# Shaping a nanobody's interface with gluconokinase

The starting design was a nanobody that lay against a helix of gluconokinase and extended its long CDR3 loop toward a glycine-rich loop of the enzyme. All structures and binding effects described here were predicted by computer, and none was measured.

Target sequence: MSMAESQHPSDIGRDKHRDRQSRIVVMGVAGCGKTTIGEMIAARLGAEFRDGDALHPAANIAKMSAGIPLNDDDRWPWLETIGEALGSADGTLIIGCSALKRAYRDHIRKSAGGDVTFIHLVGTRDLITTRMAQRTGHFMPLSLLDSQFASLEPPASDETAIAIDIVKSQSEIVDEAVNALKGQDR

Starting nanobody: QVQLQESGGGLVQAGGSLRLSCAASGRTSSILSMGWFRQAPGKEREFVATVIVSSPITVYADFVKGRFTLSRDNAKNMVYLQMNSLKPEDTAVYYCGALALYPWGDDSDLKFYWGQGTQVTVSS

Folding the sequences together gives this model.
């Protein structure tokens, strides 16, 4: 195998920093495909995928288990846990998390102790509604989706982010994400 | 999906004991917590106790005051509520509840699953 394919300009013939430090969040509104797309990207990269909802600290799980809704003060420790998981990972880690607001993404980056690439799965309300209507056994309240679009602050040009339109097929979305991630590595 | 089935309710004299059981089936690997709520006539459902699957933490409502003990059997996907020193105000329908990851299209979300409830009646 040739190591010359790494194209590391500072090391002419040296490997670039290993993908083990890549920190990735797949983000977007409900129904955009965070879990399925995140898992497919991870499989292509030989990386781990984790659902951000599974990373709630015990205090949040306890509160939700007692029937008490979370508020923003509860979200900060959760977002911190997500960031810490990204920062401590022994290789590339991909976490699915809506991460709709700039402040949430900034908190994840701070807690990760380094750059985090946000892959924004971009879809229109109509597209997401149509796709969800086609899937058996699921109904998405339009008021929930409208609330998430109203909350969405798309990543700004100064953020490390990749926007991918979900109008295309899942395999095309994953190809685009993987290609963009490898371009960043340059 | 997650299905929950309660058992063990009944009629008991004040000061007595009952043991409630809840069995989970279906997508049990998605469960983050399992526990109990209760609802007395004319009142809102209230939290009793839960155990968090990822850690050895059990959480009790304040009114329990050491009278109830939640335990679990991971191999059987069961939780048990041992209720001692029962009082008439403990009379309620007791519901097993589980917080779990729920697949939702190409995403997932958190959802609370409920059993059908089991009646506990404590006579004075």
């Amino acid at each position: 195998m040739s190591m010359a394919e790494s194209q590391h300009p500072s090391d002419i013939g040296r490997d670039k920093h290993r993908d083990r430090q890549s920190r990735i969040v797949v983000m977007g509104v409900a129904g955009c495909g965070k879990t399925t797309i995140g898992e497919m990207i991870a499989a292509r990269l030989g990386a781990e995928f984790r659902d951000g909802d599974a990373l709630h600290p015990a205090a949040n799980i306890a509160k939700m288990s007692a029937g008490i809704p979370l508020n923003d003060d509860d979200r900060w420790p959760w977002l911190e846990t997500i960031g810490e998981a990204l920062g401590s990972a022994d290789g590339t880690l991909i976490i699915g998390c809506s991460a709709l607001k700039r402040a949430y993404r900034d908190h994840i980056r701070k807690s990760a102790g380094g750059d985090v690439t946000f892959i924004h799965l971009v879809g229109t309300r109509d597209l997401i509604t149509t796709r969800m209507a086609q899937r058996t056994g699921h109904f998405m309240p339009l008021s929930l989706l409208d609330s998430q679009f109203a909350s969405l602050e798309p990543p700004a040009s100064d953020e490390t982010a990749i926007a991918i339109d979900i109008v295309k097929s899942q395999s095309e979305i994953v190809d685009e994400a993987v290609n963009a991630l490898k371009g960043q590595d340059r | 999906q997650v299905q929950l089935q309660e058992s063990g309710g009944g009629l008991v004299q004040a000061g007595g004991s009952l043991r409630l059981s809840c069995a989970a089936s279906g997508r049990t690997s998605s469960i983050l917590s399992m526990g109990w709520f209760r609802q007395a006539p004319g009142k809102e459902r209230e939290f009793v106790a839960t155990v968090i699957v990822s850690s050895p933490i059990t959480v009790y409502a304040d009114f329990v005051k050491g009278r109830f003990t939640l335990s679990r059997d991971n191999a059987k996907n069961m939780v048990y509520l041992q209720m001692n020193s029962l009082k008439p105000e403990d009379t309620a329908v007791y519901y097993c509840g589980a917080l779990a990851l729920y697949p939702w299209g190409d995403d997932s979300d958190l959802k609370f699953y409920w059993g059908q409830g089991t009646q506990v009646t404590v006579s004075s």

Numbering is sequential along each chain and follows no antibody scheme. On the target helix spanning Ala58 to Ala66, the binder placed Ser33 from CDR1, Phe37 and Phe47 from the framework, Thr50 and Ile52 from CDR2, and Leu99, Leu110 and Phe112 from CDR3. Binder Trp104 lay among target Ala30, Met132, His138 and Met140. Binder Asp107 hydrogen-bonded to the target backbone from Gly31 to Lys34 and formed a salt bridge with that lysine.

Each step was made from, and compared with, the parent sequence, meaning the best design so far.

## CDR1 and CDR2 around target Ser65

Step 1, S33Y, replaced a serine that hydrogen-bonded to target Ser65. The variant ranked far worse. No reliable binding arrangement emerged, so the reason must be inferred: a bulky ring probably did not fit where a small hydroxyl had met the helix.

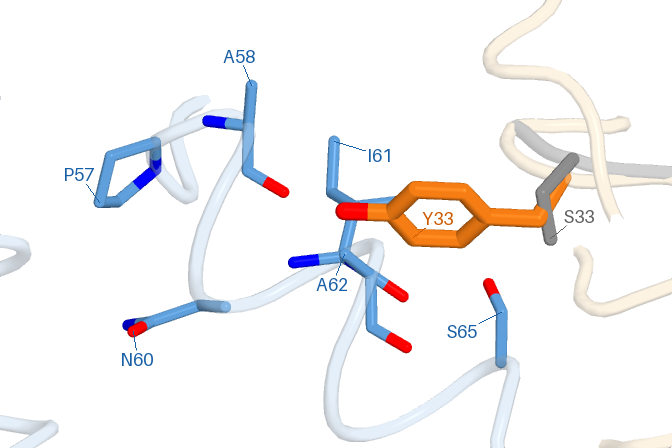
S33Y laid onto the parent's pose, with the old side chain gray, the new one orange, and target residues including Ile61, Ala62 and Ser65 blue. Here and below, any dashes link polar atoms that lie close in one sampled model; a bond that most other predictions lack is treated as absent in the text.

Step 2 was T50H+G105S. Binder Thr50 had rested against target Ser65, while Gly105 only grazed target Met132, Arg135 and His138. This pair ranked far worse, and its placement on the target was uncertain. Both changes added bulk, so crowding at either site could have been responsible.

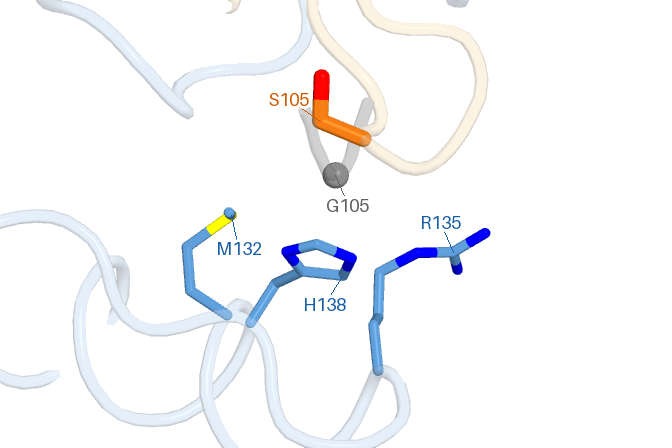
G105S beside target Met132, Arg135 and His138.

## CDR3 and its neighbors, from glycine-rich loop to helix

In step 3, D106E lengthened an aspartate that had hydrogen-bonded to target Thr35, Thr36 and Gln170 and paired with Arg135. The design ranked about the same. The glutamate kept a bond to Gln170 and paired with target Arg131 instead, while binder Asp107 lost some backbone bonds. Gains and losses may have balanced.

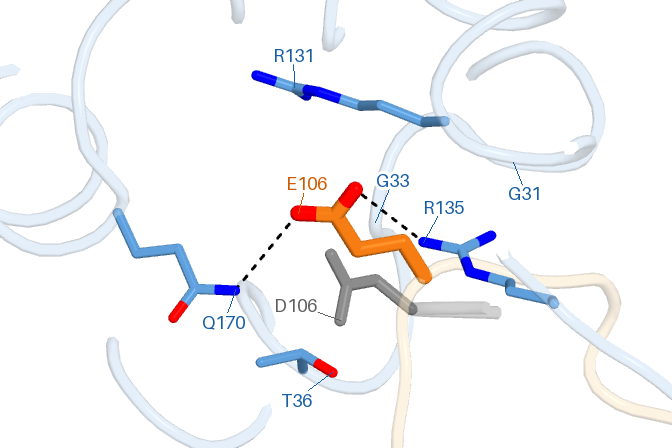
D106E with target Gly33, Thr36, Arg131, Arg135 and Gln170.

Step 4, T50L+L99Q, altered the threonine against target Ser65 and the leucine against target Met64. It ranked far worse than the parent sequence and gave no dependable pose. Leucine may have been too large at position 50, or polar glutamine a poor partner for methionine.

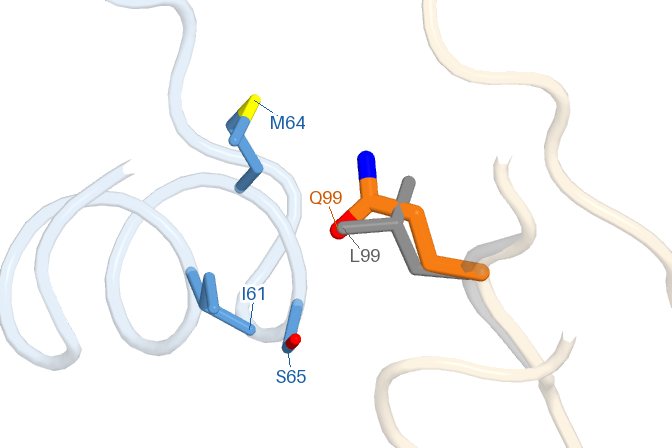
L99Q laid onto the parent's pose near target Ile61, Met64 and Ser65.

Step 5, D106N+L110R, removed the charge that had paired with target Arg135 and replaced a leucine lying against target Asp53 and Met64. The ranking hardly moved. In a shifted pose, binder Arg110 added a salt bridge to Asp53, while Asn106 merely leaned on target Lys34. The new charge pair perhaps offset the lost bonds.

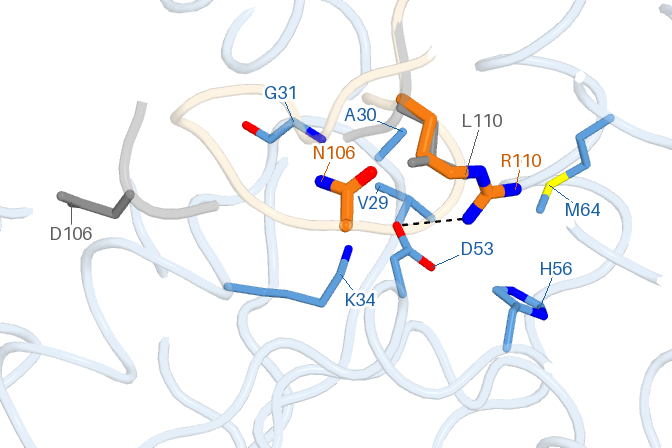
D106N+L110R, with the old binder laid onto the new pose, near target Lys34, Asp53 and Met64.

Step 6 combined G105S+F112D, changing the glycine that skirted target Met132, Arg135 and His138 and the phenylalanine that covered target Ser65. The result ranked far worse, with no trustworthy complex. Serine may have restricted a loop shape that needed glycine, and aspartate may have placed an unpaired charge against the helix.

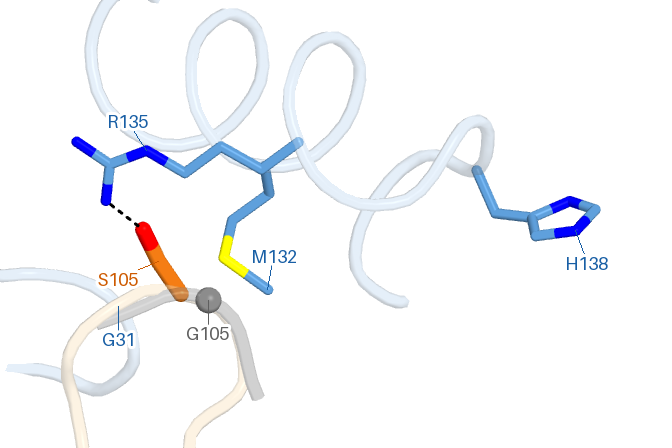
G105S among target Gly31, Met132, Arg135 and His138.

Step 7, S33T+G105D, changed the same glycine along with the serine bonded to target Ser65. It too ranked far worse and could not be placed with confidence. Threonine retains a hydroxyl but adds a branch, and aspartate adds size and charge. Either could have disturbed a close fit.

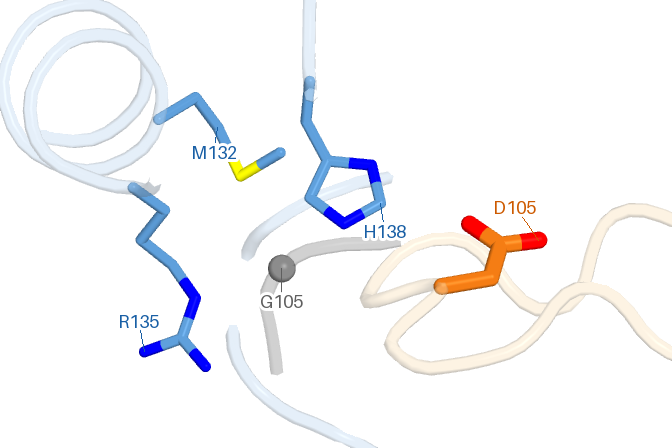
G105D laid onto the parent's pose beside target Met132, Arg135 and His138.

In step 8, L32N replaced a CDR1 leucine that only brushed target Asp53 and Ile61. This single change ranked far worse and left the pose unresolved. Such light contacts did not explain the loss, though the leucine may have supported the binder's own loops.

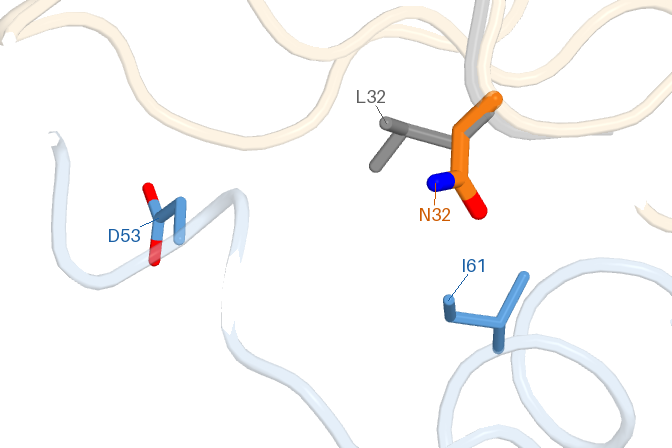
L32N laid onto the parent's pose near target Asp53 and Ile61.

## Both ends of the target helix

Step 9, F112H, exchanged the ring against target Ser65 for a smaller, polar one. It ranked better and became the parent sequence. Binder His112 kept the packing and added a hydrogen bond to the Ser65 backbone. Elsewhere, binder Trp104 reached target Leu144, and Ser108 lost a bond to target Thr35. A ring able both to pack and to bond probably suited the helix end, where backbone groups often lack partners.

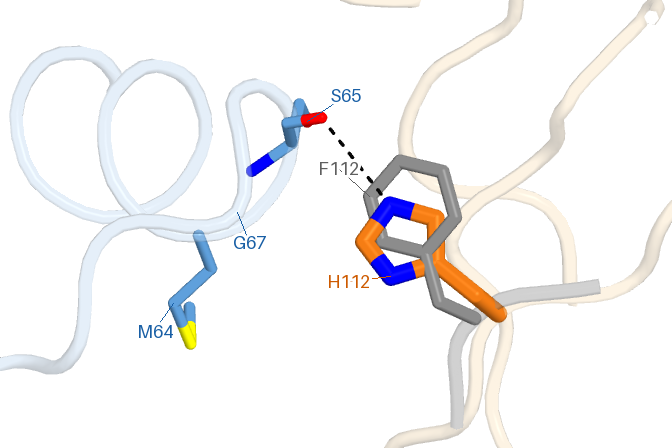
F112H beside target Met64, Ser65 and Gly67.

Step 10, I52S, shortened a side chain nestled against target Ala58, Ile61 and Ala62. The variant ranked far worse. Serine scarcely reached Ala58, and although binder Leu32, Ile57 and Val59 gained contacts with the patch, they apparently could not replace isoleucine's hydrophobic fit.

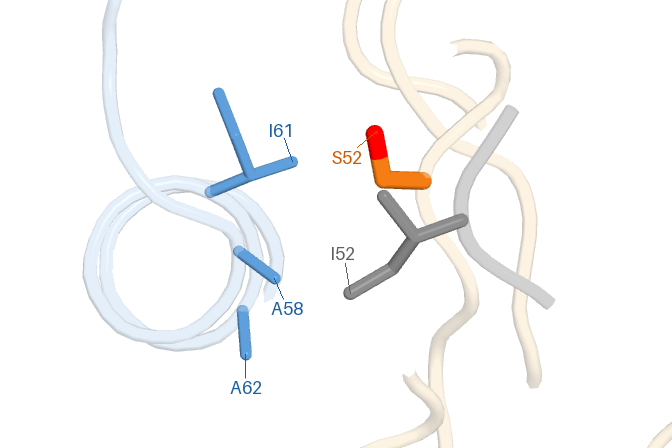
I52S facing target Ala58, Ile61 and Ala62.

## The CDR3 tip and its surroundings

Step 11 was P103Y+D106G. In the parent sequence, Pro103 had no persistent contact, while Asp106 engaged target Gly33, Thr35, Thr36, Arg135 and Gln170. The pair ranked far better and was carried forward with F112H.

Binder Tyr103 now lay against target Thr35, and the Gly106 backbone hydrogen-bonded to the backbone of target Lys34, Thr35 and Thr36. Binder Trp104 traded target Leu144 for Gly31, and the His112 bond moved to the backbone of target Met64. Replacing proline and introducing glycine may have let the loop settle more closely, outweighing the lost salt bridge, but neither change was tested alone.

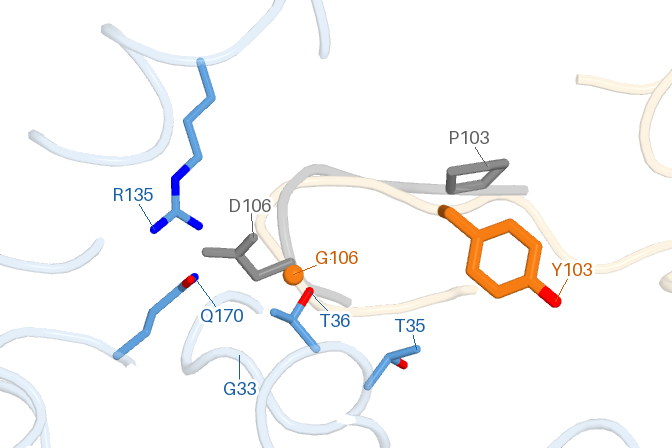
P103Y+D106G with target Gly33, Thr35, Thr36, Arg135 and Gln170.

Step 12, W104Y+H112R, replaced the tryptophan touching target Ala30, Gly31, Met132, His138 and Met140, and the histidine bonded to target Met64. It ranked level with the parent sequence. Tyrosine retained only the Met132 contact, while arginine preserved the backbone bond, suggesting that another hydrogen-bond donor could serve at position 112.

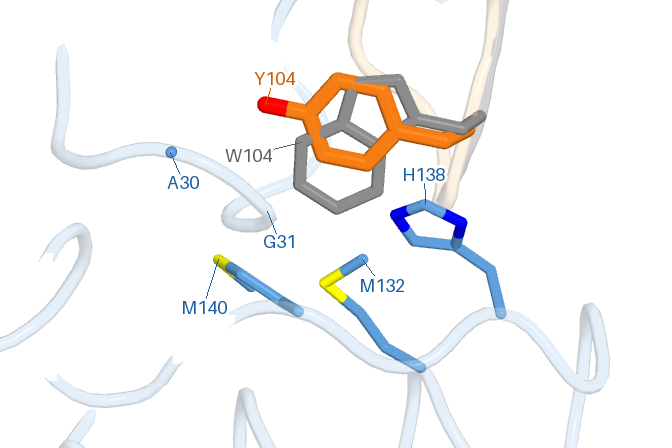
W104Y among target Ala30, Gly31, Met132, His138 and Met140.

Step 13 made W104Y alone, in that same pocket. Again the ranking was essentially unchanged. Tyrosine touched only target Met132, and binder Gly106 lost its bond to target Lys34. Tryptophan's wider reach therefore seemed dispensable, and comparison with step 12 implied that H112R was roughly neutral too.

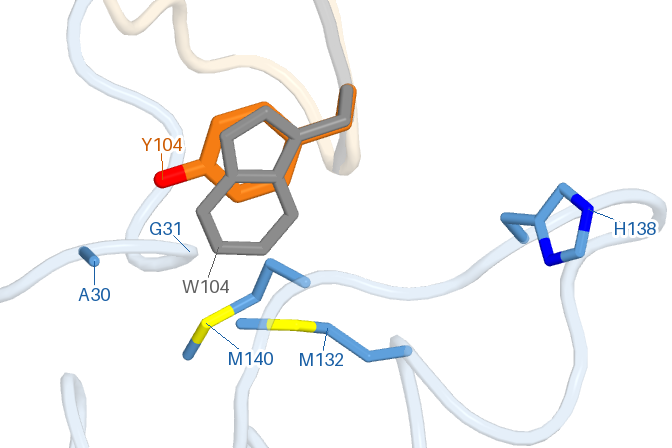
W104Y as a single change, with target Ala30, Gly31, Met132, His138 and Met140.

## The CDR2 edge and the CDR3 contact surface

In step 14, S54I enlarged a serine that lightly touched target Ile61. The variant ranked neither better nor worse. Isoleucine did settle against Ile61, but this added contact was perhaps too peripheral to matter.

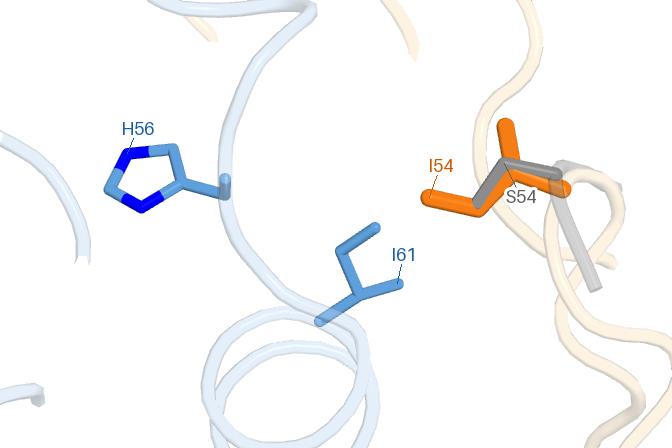
S54I near target His56 and Ile61.

Step 15 was G105Y+S108H. Binder Gly105 had bonded through its backbone to target Arg135, and Ser108 had bonded to target Asp51. The combination ranked far worse. Yet the tyrosine engaged target Arg131 and Arg135, and the histidine engaged target Thr35, Asp51 and Asp53. Meanwhile, binder Asp107 lost its bonds to target Cys32 and Gly33, so the larger residues may have pried a more valuable anchor out of position.

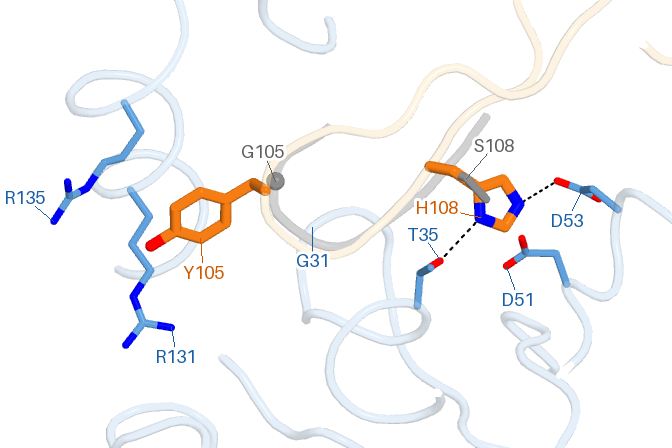
G105Y+S108H with target Thr35, Asp51, Asp53, Arg131 and Arg135.

Step 16, Y103N+D109Y, changed the tyrosine on target Thr35 and an aspartate that hardly reached target Asp53 and His138. It ranked on a par with the parent sequence. Asparagine largely gave up the Thr35 contact, while the new tyrosine met target Phe139. Either one contact compensated for the other or neither contributed much.

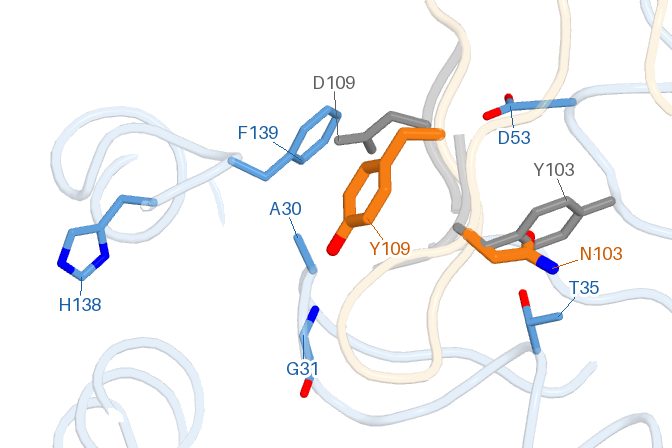
Y103N+D109Y near target Thr35, Asp53, His138 and Phe139.

Step 17, W104F+H112D, altered the tryptophan in the pocket around target Met132 and the histidine bonded to target Met64. This design ranked worse. Phenylalanine kept only Met132, as the tolerated tyrosine had, while aspartate held no lasting contact. The likelier cause was aspartate's inability to donate a hydrogen bond, although the changes were not separated.

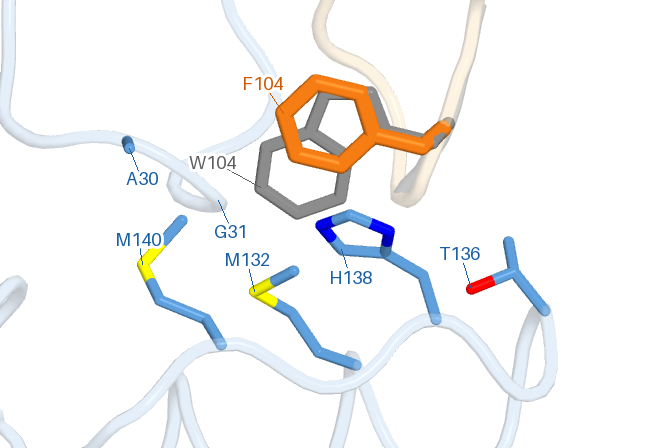
W104F among target Ala30, Gly31, Met132, His138 and Met140.

## The whole interface

The best design came from step 11 and carried P103Y+D106G+F112H. It ranked far better than the starting nanobody, and its interface was predicted with confidence.

Final nanobody: QVQLQESGGGLVQAGGSLRLSCAASGRTSSILSMGWFRQAPGKEREFVATVIVSSPITVYADFVKGRFTLSRDNAKNMVYLQMNSLKPEDTAVYYCGALALYYWGGDSDLKHYWGQGTQVTVSS

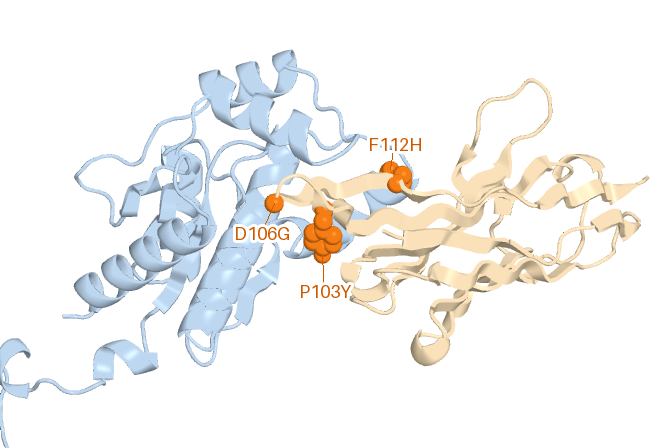
The final complex, with the target pale blue, the binder pale orange and the side chains that differ from the start as orange spheres.

Along the target helix, the predictions favored hydrophobic Leu32 and Ile52 and a small Ser33 on the binder, since a single change at any of these was very costly. At position 112 they favored a donor to the target backbone, with histidine and arginine both serving. Binder Thr50 and Leu99 also seemed worth keeping, though they were changed only in paired steps.

At the target's glycine-rich loop, the favored CDR3 used glycines at 105 and 106 to make backbone bonds and kept Asp107, itself never varied, beside target Lys34. Binder position 104 accepted tryptophan or tyrosine, and the ring of Tyr103 did not appear essential.

The predictions argued against a large ring at binder position 33 and small polar residues at 32 or 52. Less directly, from paired changes, they argued against aspartate at 112 and against replacing Gly105. Extra contacts alone did not ensure a better ranking: the favored binder covered the helix's hydrophobic patch and matched the target's exposed backbone with hydrogen bonds.